Interviewer: A threonine on a strand of the bacterial chemotaxis protein CheW offers both its side chain and its backbone for hydrogen bonding, and a 66-residue minibinder is modelled against it.

The target is: MNQVTPQNYCTFYLDKYYFGIEVEQVQEIIRFQEITPVALAPDVVKGLINLRGQIVTAIDLRSLLELPERAEGEVPMNIVVRTPLGAFSLLADRVGDVLELSDDSFEAPPDNLSGMARELIQRAYKLDNTLLLTMAIKKVVSSEVLNRRQSAA

The starting binder is: SKYRESYLLQVEFWESLFKEAGEPNVKKALLGVILKMVELFKKGGGEDSKENYIYFKYYYEKKKAQ

Folding the sequences together gives this model.
Amino acid sequence: MNQVTPQNYCTFYLDKYYFGIEVEQVQEIIRFQEITPVALAPDVVKGLINLRGQIVTAIDLRSLLELPERAEGEVPMNIVVRTPLGAFSLLADRVGDVLELSDDSFEAPPDNLSGMARELIQRAYKLDNTLLLTMAIKKVVSSEVLNRRQSAA
Amino acid sequence: SKYRESYLLQVEFWESLFKEAGEPNVKKALLGVILKMVELFKKGGGEDSKENYIYFKYYYEKKKAQ
């Protein structure tokens, strides 16, 4: 993408970190839905979710980013995204605000990012008291990325 | 139907996922995914569920026979 215009980001949390994806990619946000497991799927691909007749593949972003599991009893939210590979549900801890951010206010991702986070994060935005990290959805749903990360097992 | 192309893309996604994982029997793994989709369409209450059930049940049987 050679020129970036002001973007609206759907924001969400994973553990102590704050992330964003472009609102245009978001189909809807839905509370926890029962997941139908798929045999032989990588751990980060949790299975299929039936969203009122639309079936989507669920991806666990905590697992993908090598973050600790959610506390017992906590259930994720579904951020349903449209991609060239179909619709997916990204499992997040909770949804934040929608933020409009300028192309001339972003920074390169932090140098201390490692592993999968280094590959998935496109931009950093310094906000008042936090850092917003934007996530490349096309990489999140790529089979290479989803198979390459080894869970910390 | 409204989401059929998206479902076919998801089948391709799962096939690629199994191939990249080095799964020794990709066809069998993929048939498992398609069967789960068929079961979900059969139980679904969505407007297109019956059409998708029929389409993907046929798709499953055709791919199984290959």

How do they meet?

Designer: Every structure and binding outcome here is a prediction from a modelled interface, with nothing measured. That threonine is target T57, met by Q10, F13 and W14 on the binder's first helix. The second helix lies against target T36, L48 and I55. Each design adds one binder mutation to the parent sequence, meaning the best so far, and is compared with it.

Interviewer: Is Y3Q an upgrade over the parent sequence for binding?

Designer: No, it is predicted to be a sideways move. Binder Y3, in the opening loop, rests against target Q54, while glutamine finds no lasting partner. Binder Q10 gains a hydrogen bond to the backbone of target L85. The Q54 contact appears dispensable, and the parent sequence stays.

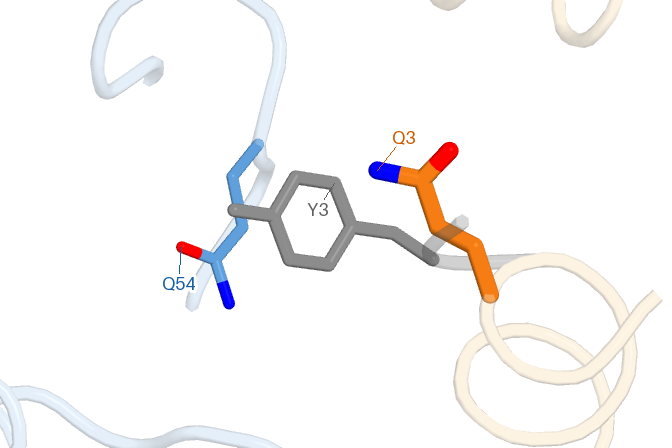
Y3Q beside target Q54, with the old side chain in gray, the new one in orange and target residues in blue. Here and below, any dashes link polar atoms that lie close in one sampled model; the text counts only contacts that most of the models share.

Interviewer: Does Q10F improve recognition of the target?

Designer: No, predicted recognition is about the same. On the first helix, glutamine hydrogen-bonds to the backbones of target I55, T57 and A87 and to the T57 side chain, and touches V56. Phenylalanine trades all that for packing against target L48, and binder Y3 leaves target Q54. The contacts don't readily explain why this costs so little.

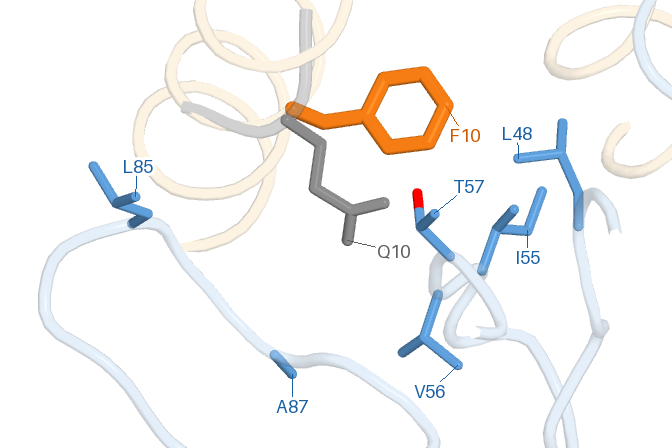
Q10F with target L48, I55, V56, T57, L85 and A87.

Interviewer: Is S6V a favourable change for binding?

Designer: It is computed to be neutral. This first-helix serine hydrogen-bonds to the backbone of target A87, whereas valine, lacking a hydroxyl, only grazes target L85 and G86. Binder Q10 swaps a backbone partner, target T57 for L85, and binder Y3 and L9 lose some packing. The serine's bond seems optional.

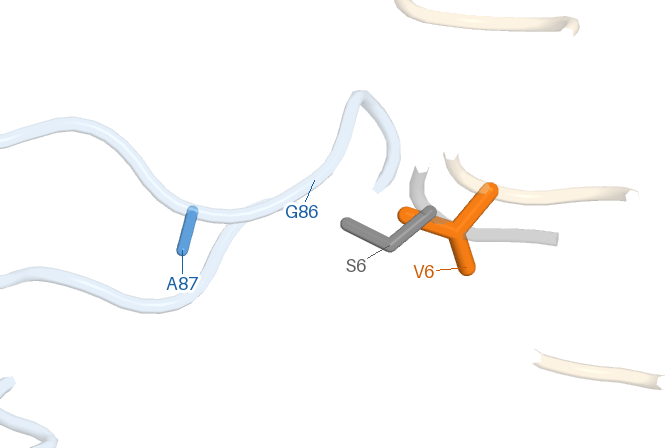
S6V beside target G86 and A87.

Interviewer: Which label fits F41D: beneficial, detrimental or neutral?

Designer: Detrimental, in the prediction. Binder F41, on the second helix, leans on target I55. Aspartate only skims target N50, G53 and I55, and the binder shifts, its L40 picking up target T36 and N50. A short, charged side chain is probably a poor cover for the nonpolar isoleucine.

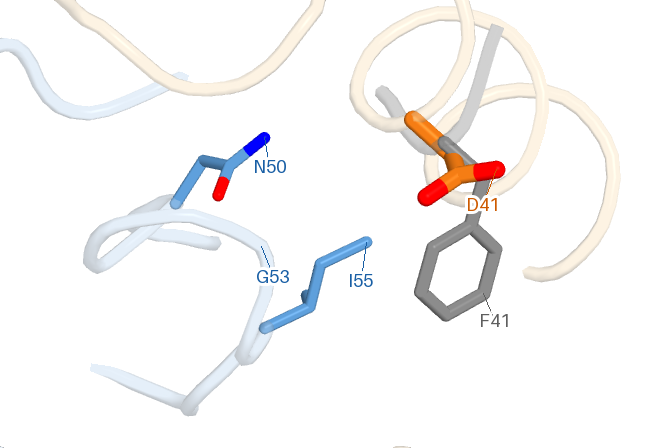
F41D with target N50, G53 and I55.

Interviewer: Is K36Y an upgrade?

Designer: No, it's a predicted downgrade. The second-helix lysine lies against target T36, while tyrosine contacts target L48 instead, and binder Q10 loses its bond to the target T57 backbone. A rigid ring may fit this edge of the site less well than a flexible chain.

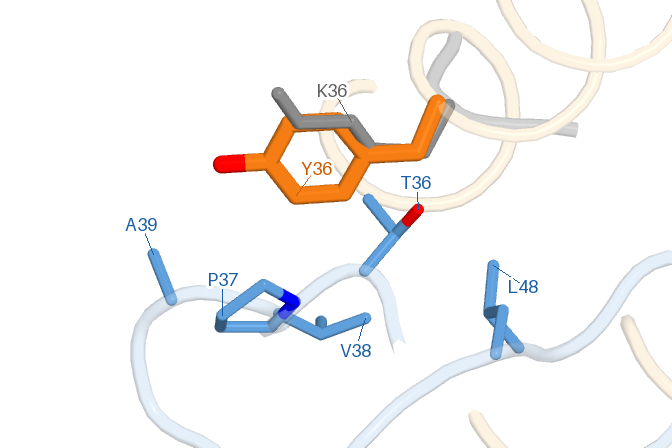
K36Y with target T36, P37, V38, A39 and L48.

Interviewer: Does K36R confer better recognition?

Designer: No, modelled recognition is essentially unaffected. Arginine keeps the lysine's contact with target T36. Both are long, flexible and positively charged, which plausibly makes them interchangeable here. The parent sequence keeps its lysine.

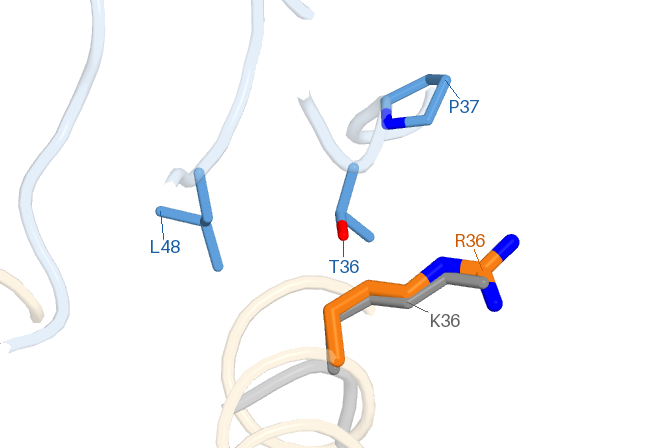
K36R beside target T36, P37 and L48.

Interviewer: Would you call F13Y favourable?

Designer: Neither favourable nor harmful, as computed. On the first helix, phenylalanine sits against target T57, F88 and L146. Tyrosine keeps F88, meets target L85, V141 and S143, and hydrogen-bonds to the V141 backbone. Binder E20 gains hydrogen bonds to target S143 and E144 but leaves N147, and binder L17 loses target V45 and L146. Gains and losses seem to cancel.

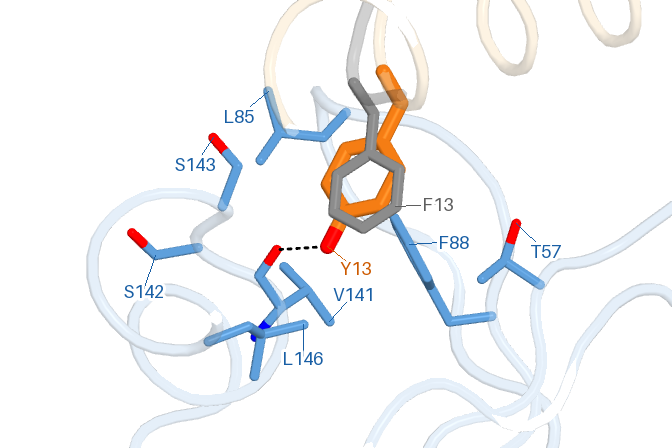
F13Y among target T57, L85, F88, V141, S143 and L146.

Interviewer: Is S16H beneficial, detrimental or neutral?

Designer: Neutral, by prediction. Serine and histidine both hydrogen-bond from the first helix to target S143, so the larger residue apparently fills the same role. Binder L17 loses target V45 and binder E20 loses target N147, at no evident cost.

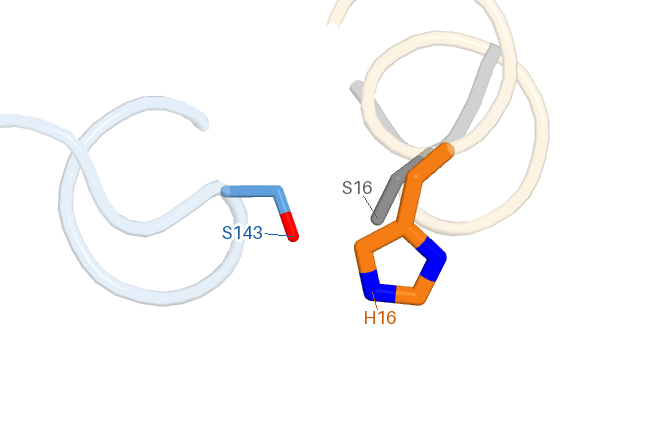
S16H beside target S143.

Interviewer: Is W14M an upgrade over the parent sequence?

Designer: No, it's a large predicted downgrade. The first-helix tryptophan nestles among target V38, A41, V45, L48 and T57 and hydrogen-bonds to T57. Methionine makes only glancing contact and cannot donate that bond. Binder E20 and L40 gain some contacts, but these apparently cannot make up for leaving a mostly nonpolar patch poorly covered.

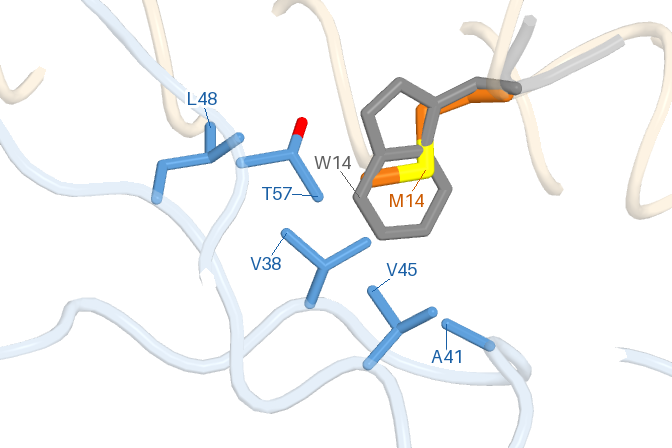
W14M among target V38, A41, V45, L48 and T57.

Interviewer: Does F41Y improve recognition?

Designer: No, computed recognition hardly changes. Tyrosine preserves the packing against target I55, adds contact with target G53 and hydrogen-bonds to its backbone. Binder Q10 and L17 also gain contacts. Taken with F41D, this suggests that the ring is the useful part and the hydroxyl adds little.

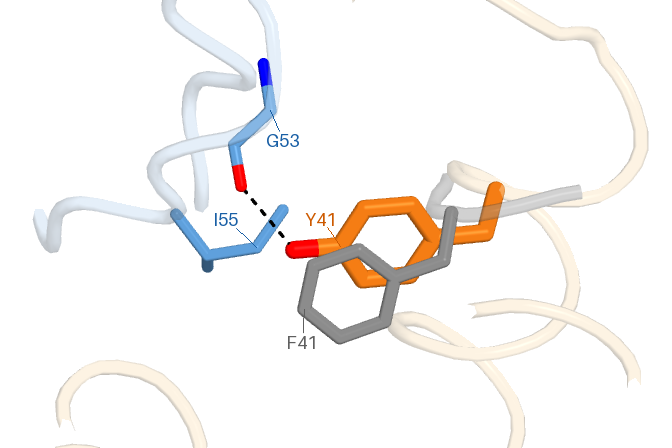
F41Y beside target G53 and I55.

Interviewer: Is V33N a favourable change?

Designer: No, it is predicted to be strongly unfavourable. Binder V33, on the second helix, only brushes target V38 and L48. With asparagine the binder cannot be placed reliably, so there are no new contacts to interpret. A polar amide might disturb nonpolar packing or the helix itself, but that is conjecture.

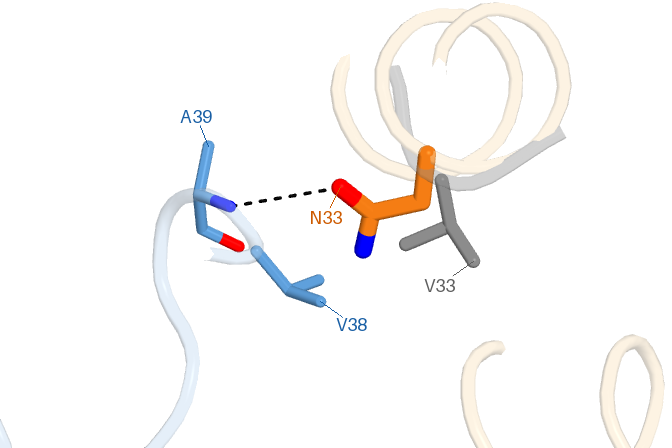
V33N near target V38 and A39.

Interviewer: Choose a label for F13S: beneficial, detrimental or neutral.

Designer: Detrimental, and heavily so in the prediction. Where phenylalanine spans target T57, F88 and L146, serine scarcely reaches target L85 and F88. Binder L9, S16 and L17 lose contacts too. Since tyrosine is tolerated, this position probably needs a ring's bulk to seat the helix.

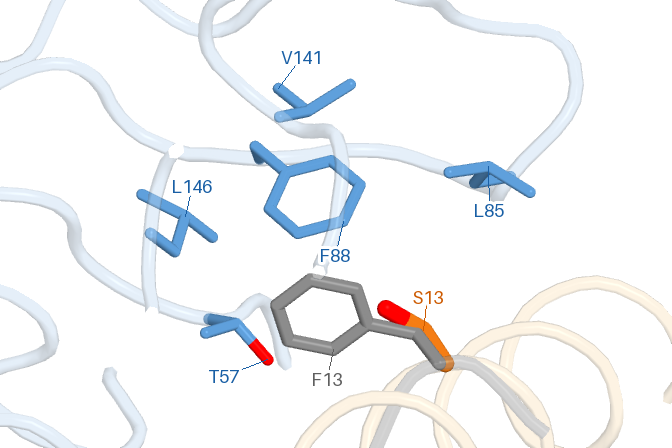
F13S among target T57, L85, F88, V141 and L146.

Interviewer: Is Y3H an upgrade?

Designer: No, it is modelled as a sideways move. Like glutamine, histidine gives up target Q54 without finding a stable replacement, while binder Q10 gains a bond to the target L85 backbone. This loop position seems permissive, and the parent sequence is still the starting one.

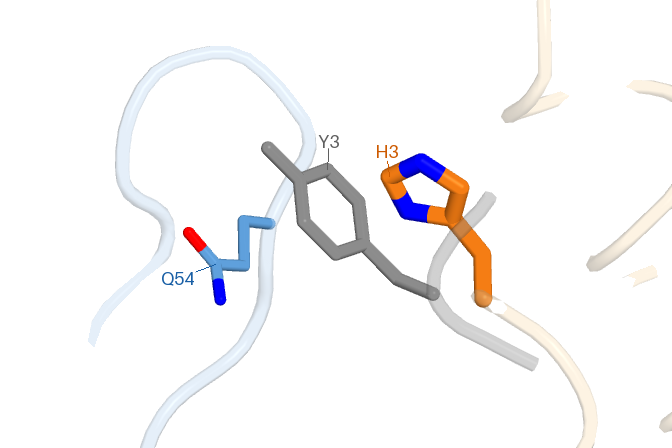
Y3H beside target Q54.

Interviewer: Does G46D confer improved recognition?

Designer: Yes, predicted recognition improves. The glycine, in a binder loop, has no persistent target contact, whereas aspartate lies against target R52. Their opposite charges plausibly help, though the modelled contact is simply packing. Binder Q10, M37 and L40 also gain packing against target I55, L48 and T36, respectively. G46D is carried forward in the new parent sequence.

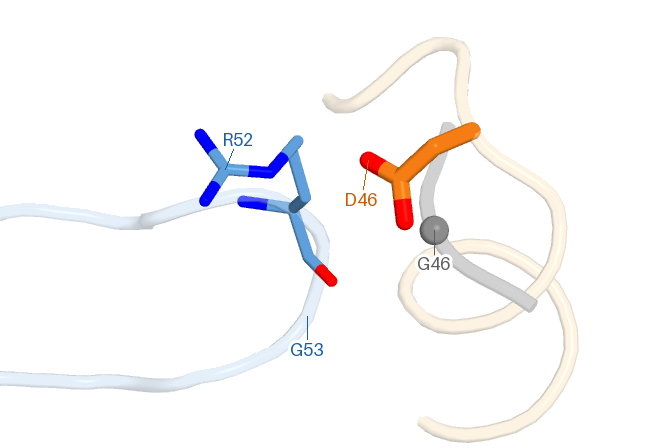
G46D beside target R52 and G53.

Interviewer: On that parent sequence, is W14F favourable?

Designer: No, it is computed to be very unfavourable. Phenylalanine still meets target V38, V45, L48 and T57, but loses A41 and the hydrogen bond to T57. Binder L9 and F13 lose packing as well, while binder L40 gains target N50. A ring alone appears insufficient. Tryptophan's breadth and its ring NH may both matter, and since methionine and phenylalanine each remove both, the two cannot be separated.

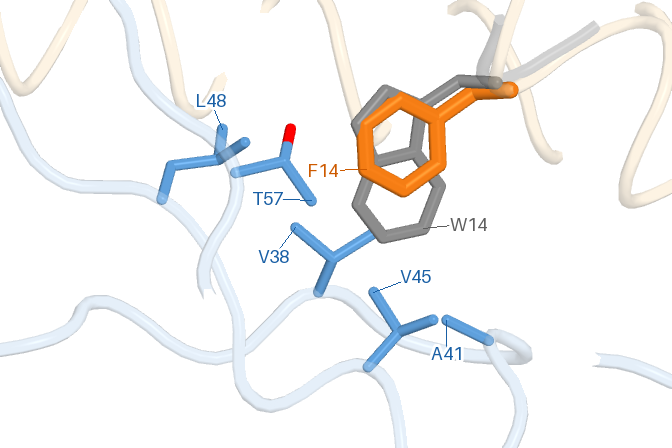
W14F among target V38, A41, V45, L48 and T57.

Interviewer: Is Y7N beneficial, detrimental or neutral?

Designer: Beneficial, as predicted. Binder Y7, on the first helix, hydrogen-bonds to the backbones of target G53 and I55 in the starting model, but in the current parent sequence it merely grazes I55. Asparagine makes those bonds and packs against I55, so its compact amide may suit this stretch of backbone better. Binder Q10 gains a bond to the target L85 backbone, while binder V33, M37 and N52 lose contacts. Y7N joins the parent sequence.

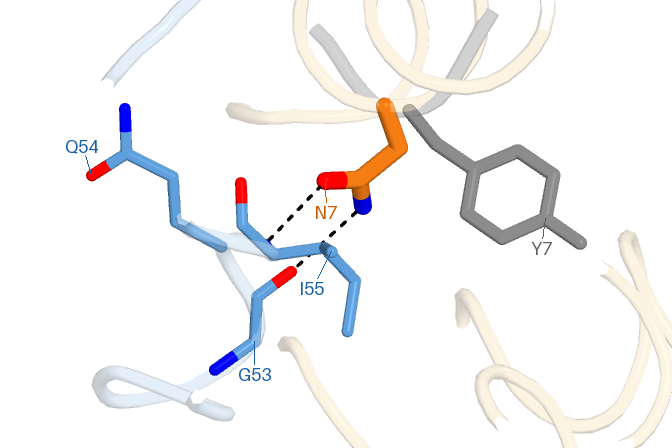
Y7N with target G53, Q54 and I55.

Interviewer: Which design is best overall?

Designer: The one carrying G46D and Y7N. It is predicted to bind far better than the start, and its interface is modelled with confidence.

Its sequence is: SKYRESNLLQVEFWESLFKEAGEPNVKKALLGVILKMVELFKKGGDEDSKENYIYFKYYYEKKKAQ

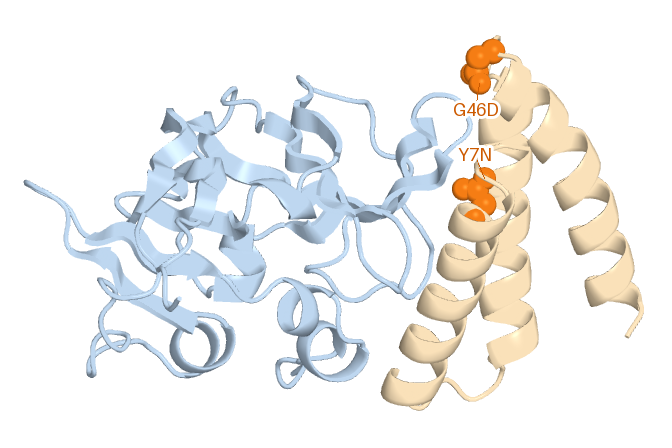
The whole final complex, with the target in pale blue, the binder in pale orange and the side chains of binder N7 and D46 as orange spheres.

Interviewer: What does this target want from a binder?

Designer: The predictions favour an aromatic pair on the binder's first helix: tryptophan at 14, covering target V38, A41, V45 and L48 while bonding to T57, and phenylalanine or tyrosine at 13 against target F88. On the second helix they favour valine at 33, lysine or arginine at 36 beside target T36, and a ring at 41 over target I55. The gains come from polar residues, asparagine at 7 for the backbone of target G53 and I55, and aspartate at 46 beside target R52.

Binder positions 3, 6, 10 and 16 tolerate the mutations tried, so a residue rich in hydrogen bonds need not be essential. The predictions argue against shrinking binder W14 or F13, and against asparagine at 33, tyrosine at 36 or aspartate at 41.